The target is a bacterial arylesterase, an enzyme that hydrolyses aromatic esters. The site we are aiming at is built mostly from loops, with some residues contributed by helices.

Target sequence: MRIRPRQIPRRLLAAGALLVALTACTDERPDPTHSDPTPSAEGAAAAETTPARPRVVVLGDSITAGLGLPPREAFPAVLQQRLDEAGYDFEVVAAGVSGDTSAGGLRRLDWVLEGDVRILVLELGGNDGLRGLTVKQMKQNLDAIIERTEARGIDVLLCGMEAPANFGASYTADFRRAFQDLARARDVPLLPFVLEGVAGVTALNQPDGIHPNAEGARRVADNVWKMLEPMLAPAAAS

The starting design is a three-helix minibinder of 78 residues: MRLSRRERRKAERAFRKSVREIAKQHGMSEEEASRLLAELQELMARILEALRGVPLTNRDMYDLYLGVLAIVMLGLPI

Computed backbone of the complex, before any changes:
């Protein structure tokens, strides 16, 4: 049985043009400062005695934002739980924007890095790949993010992504290599594929087959946690 | 593939939940989110039927879903 690609109606022709337009019109929620916006319940006394915690910021796209999930089930919220359980006094800040590219992340970087940020978990590139943007452009944007973050004394964990096979084997190989090259050139830790063990597993994804469900998000958090926890020991004393 | 009544109801609940969450997060109507998600699932089902009997790894499944999403992504960001 073979798929008849030329029989897919106007979607194939419209997808190319519409893909470009939709990246400009996405309903983004740029909330880089907070994973759980709760009104203050503690009052003035708690504020006077509670110093701001050092931060782990997750700069990312729909995977970080937890598209299709309550915020508490997104992987940054799960990371906060892991930190708390392990006794680390860090705040995880979820800075995910659905649909965001490496260029989008670069544009909001300065704001995302405000406060006592110690580690940036960088989870971008999936939308660059989905849109078929040049690997060179994505690599340059991610490199600028890493360089400017490290210039502030902030450590980076780079999270790798995979591109759709639609754009050819050369594109997908170059896309994967870009993350490897960046990690080596900047001497930063690399999680080779943030969705490892989740991608393609029906039971761990929502009906779209792409976005993790609650269980999948816990697995994503475990992937990130394994790389993140060793980085916390050097930063915890500052 | 024949799903039991119980399996169909479970799948329908999961689909409706996903529609509500996607619509909420993107600020789109549930009707629009439902249409796009159904279209993705239908296209994927046709591809899998065409590939009946071909062993597919989890990575193959992911690549297929990404490809379908790229085609259908007329209103769904990643």

Every structure and binding effect here is computed, not measured. Each mutant edits the binder and is compared with the baseline, the best design up to that point.

If we make R59→S, do we lose affinity? Prediction: yes, affinity falls. In helix 3, the binder's R59 forms a salt bridge with target E162, although it also lies near the positive target R176. Serine is short and uncharged, and the mutant has no reliable bound position, which suggests that arginine's attraction outweighs its repulsion. R59 stays.

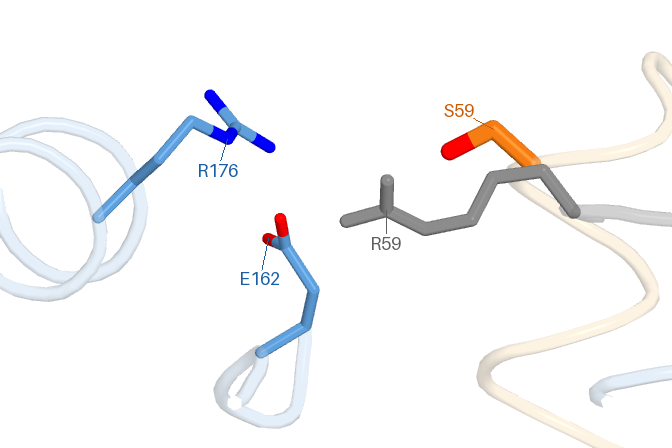
R59→S on the baseline's pose, with the old side chain gray, the new one orange, and target E162 and R176 blue. Here and below, any dashes link polar atoms that lie close in one sampled model; the text goes by what most predictions agree on, which may be fewer bonds.

Does the P77→G mutant hold onto the target as well as before? Prediction: no, it holds on less well. P77 sits in the binder's tail loop without a steady partner, so lost contacts cannot explain why the mutant's placement becomes uncertain. Trading rigid proline for flexible glycine may loosen the tail. We keep proline.

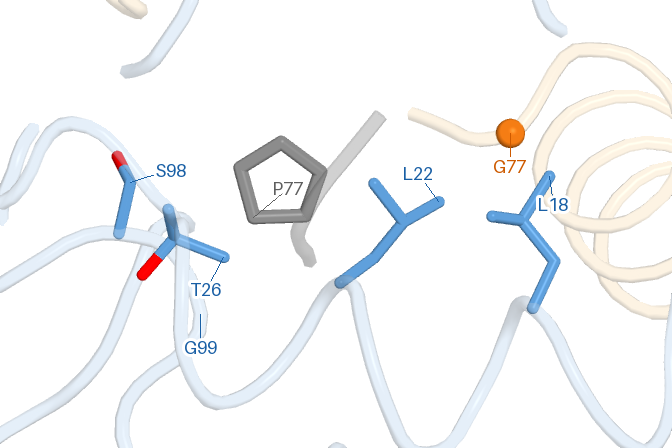
P77→G on the baseline's pose, with target residues including S98 and G99.

Should E21→V together with Y62→F keep, gain or lose binding? Prediction: a large gain, making this the new baseline. In helix 1, E21 touches target G68, while valine reaches target L67 too. In helix 3, phenylalanine keeps tyrosine's contacts with target F193, L195, A199 and I210. The binder shifts, bringing its A14 against target P207 and its L66 against target A163. Both edits remove polar groups from largely nonpolar surroundings, which may help, but we cannot separate their contributions.

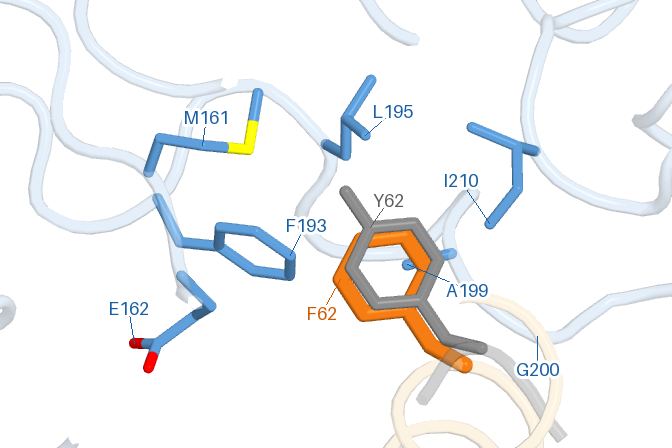
Y62→F among target residues including F193, L195, A199 and I210.

Would L69→W raise or lower binding? Prediction: raise it, and the edit carries forward. Leucine at this helix 3 position rests on target L130 and I210, and tryptophan adds target D208. The binder's Y65 and L66 lose touch with target I210 as the pose adjusts, but the broad ring apparently more than compensates.

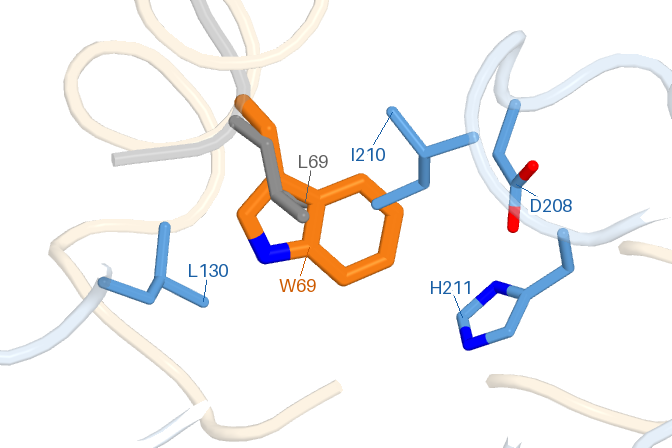
L69→W beside target L130, D208, I210 and H211.

Is complex formation favoured or disfavoured by L37→V? Prediction: strongly disfavoured. From helix 2, L37 leans on target P207 and D208, whereas valine, a carbon shorter, makes no lasting contact. The binder moves and finds other contacts, but its K17 and V21 leave target G68 and its S18 leaves target P207. Leucine's reach seems to matter, and we keep it.

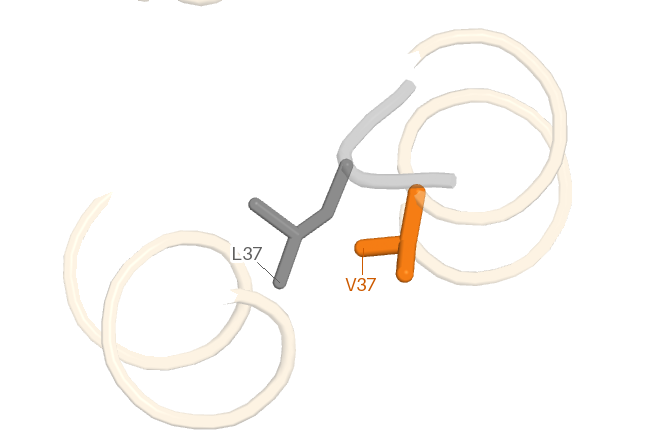
L37→V, with the baseline binder laid onto the mutant's pose.

If we make F62→Q and L76→F, do we lose affinity? Prediction: yes, affinity falls sharply, and neither edit is kept. In the baseline, F62 nestles against target F193, L195 and A199, while the tail's L76 only grazes target L130. The mutant cannot be placed with confidence. Polar glutamine seems a poor match for that greasy patch, though this pair alone cannot assign blame.

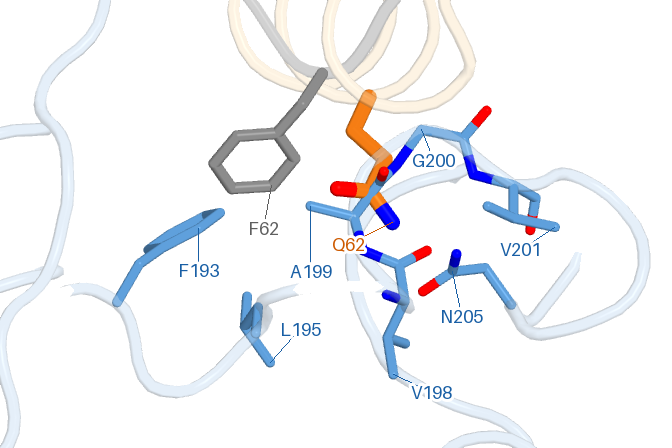
F62→Q on the baseline's pose, with target residues including F193, L195 and A199.

Does the P77→H mutant grip the target as well as the baseline does? Prediction: no, its grip is weaker. In the current baseline, P77 lies against target G99. Histidine loses that contact, and the binder's W69 slips off target L130 while gaining a hydrogen bond to the backbone of target D208. Proline stays.

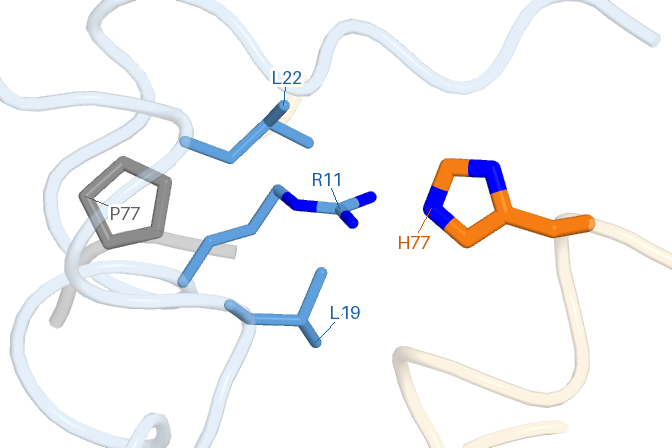
P77→H in the mutant's pose, with target R11, L19 and L22.

Is L76→F alone expected to keep, gain or lose binding? Prediction: binding stays about the same, so the baseline stands. The pose shifts, and phenylalanine meets target F167 where leucine merely brushed target L130. Since this edit is roughly neutral, F62→Q probably caused the loss when the two came together.

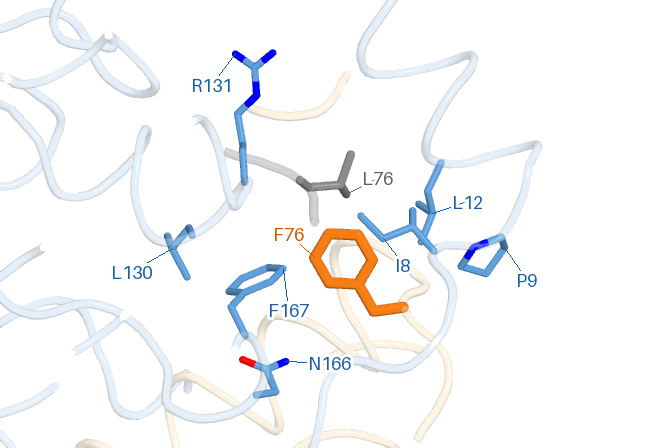
L76→F in the mutant's pose, with target residues including L130 and F167.

Would P77→S raise or lower binding relative to the baseline? Prediction: lower it, so we leave it out. Serine gives up proline's contact with target G99, and the binder shifts. A small side chain also falling short suggests that bulk alone is not the trouble.

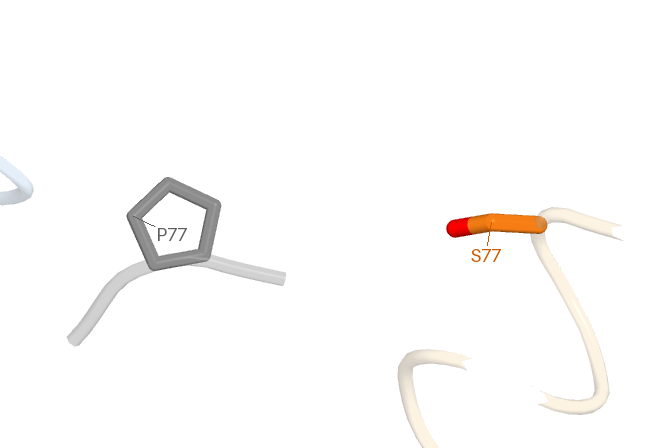
P77→S, with the baseline binder overlaid on the mutant's pose.

Do V21→L and L66→I together favour or disfavour the complex? Prediction: they disfavour it heavily, and both are dropped. L21 keeps target L67 but loses target G68, while I66, in helix 3, keeps target P164 and adds target I210. New hydrogen bonds appear elsewhere, yet the binder's F62 parts from target F193 and L195, and its G67 loses a backbone hydrogen bond to target N166. Unseating F62 could be the main cost, and either edit might be responsible.

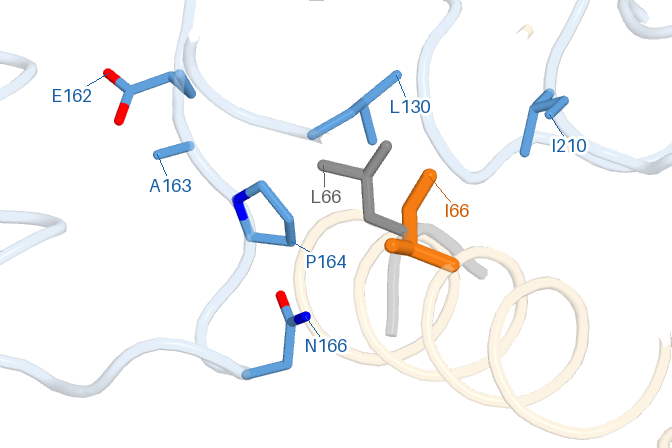
L66→I with target residues including P164, N166 and I210.

If we make K17→G, does affinity drop? Prediction: yes, it drops, so lysine remains. K17 reaches from helix 1 to hydrogen-bond with the backbone of target G68. Glycine has no side chain to do this, and the bond from binder Q41 to the backbone of target P207 disappears too. Glycine may also make the helix less stable.

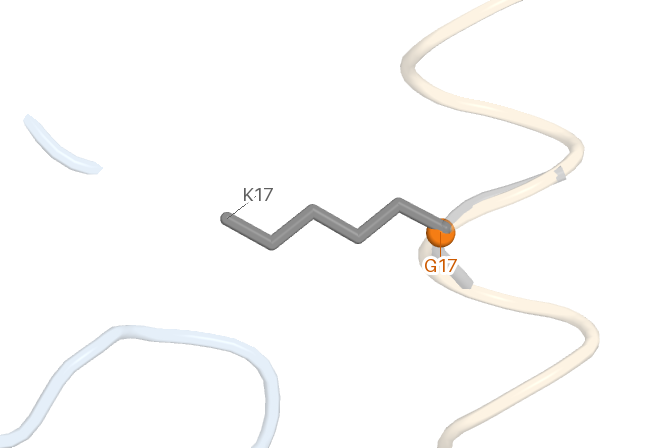
K17→G, with the baseline binder laid onto the mutant's pose.

Does the P77→Y mutant hold on as well as the baseline? Prediction: no, less well, and it is set aside. The pose changes, and tyrosine finds no steady replacement for proline's contact with target G99. Glycine, histidine, serine and tyrosine differ widely, but all lack proline's backbone constraint, which may be what this loop needs.

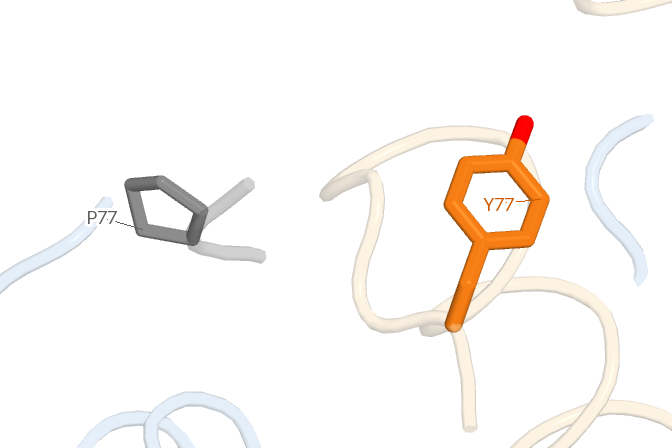
P77→Y, with the baseline binder superimposed on the mutant's pose.

Should we expect N58→M to keep, gain or lose binding? Prediction: a large loss, so asparagine stays. N58 sits early in helix 3, against target V201. With methionine there, no dependable binding arrangement emerges. The longer, nonpolar side chain may fit poorly beside this target loop.

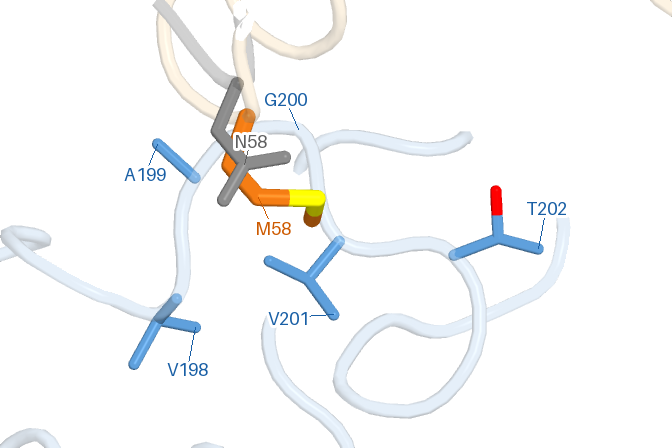
N58→M on the baseline's pose, beside target residues V198 through T202.

Would N58→I raise or lower binding? Prediction: lower it greatly, leaving the baseline unchanged. Isoleucine might seem a natural partner for target V201, but the binder's position again becomes uncertain. Both hydrophobic replacements fare badly, so asparagine's small polar group may help shape the start of the helix, although the contacts do not establish that.

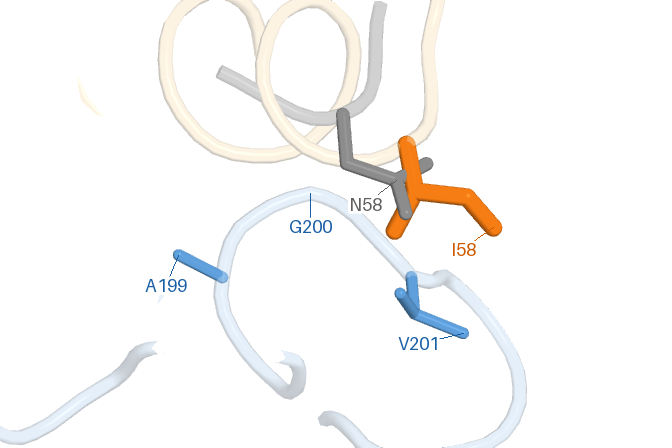
N58→I on the baseline's pose, beside target A199, G200 and V201.

Is complex formation favoured or disfavoured by L74→P? Prediction: favoured, and this becomes the baseline. Neither residue makes steady contact with the target from this loop position, so the effect looks indirect. As the binder resettles, its D63 touches target A165 and hydrogen-bonds to that residue's backbone, and its L66 regains target I210. Proline may stiffen the loop in a way that seats helix 3 better.

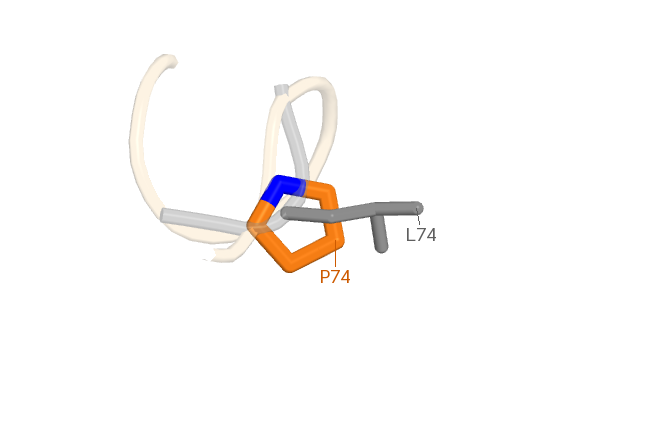
L74→P, with the earlier binder laid onto the mutant's pose.

If we make M61→I, do we lose affinity? Prediction: no, we gain it, and the edit is kept. Both side chains sit on target G200 from helix 3, so the contact changes lie elsewhere. Binder R59 and F62 now press against target E162. On the other hand, binder D63 nears that same negative residue and loses its hydrogen bond to target A165, R59 loses a salt bridge to target E196, and binder N58 leaves target V201. Compact isoleucine may allow a snugger fit, but these mixed changes give no clear explanation.

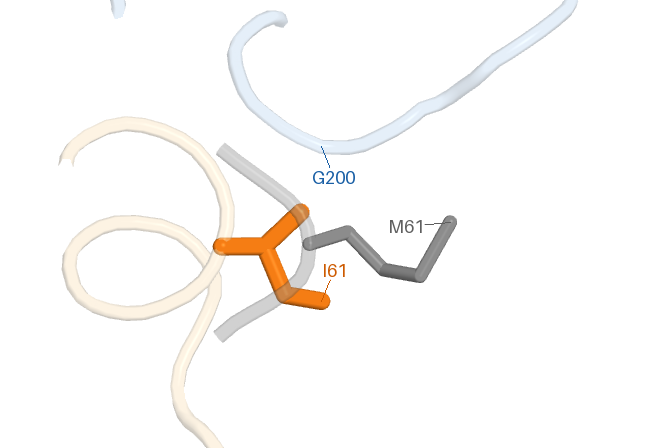
M61→I against target G200.

The best design overall carries E21→V, M61→I, Y62→F, L69→W and L74→P. It has a confidently modelled interface and is predicted to bind far better than the start.

Final sequence: MRLSRRERRKAERAFRKSVRVIAKQHGMSEEEASRLLAELQELMARILEALRGVPLTNRDIFDLYLGVWAIVMPGLPI

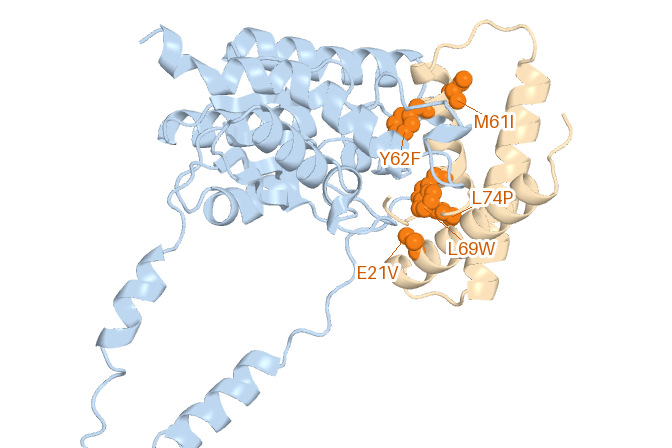
The final complex, with the target pale blue, the binder pale orange, and side chains that differ from the start as orange spheres.

So what does this target want? The predictions favour a hydrophobic face on the binder's helix 3: phenylalanine at 62 against target F193, L195, A199 and I210, tryptophan at 69 over target L130 and I210, and isoleucine at 61 on target G200. Beside these, they prefer asparagine at 58 and an arginine at 59 that pairs with target E162. From the other helices, binder L37 reaches target P207 and D208, V21 covers target L67 and G68, and K17 bonds to the backbone of target G68. In the tail, prolines do best at 74 and 77.

The same predictions argue against shortening the binder's side chains at 17, 37 or 59, putting methionine or isoleucine at 58, replacing P77, combining V21→L with L66→I and, most likely, placing a polar residue such as glutamine at 62.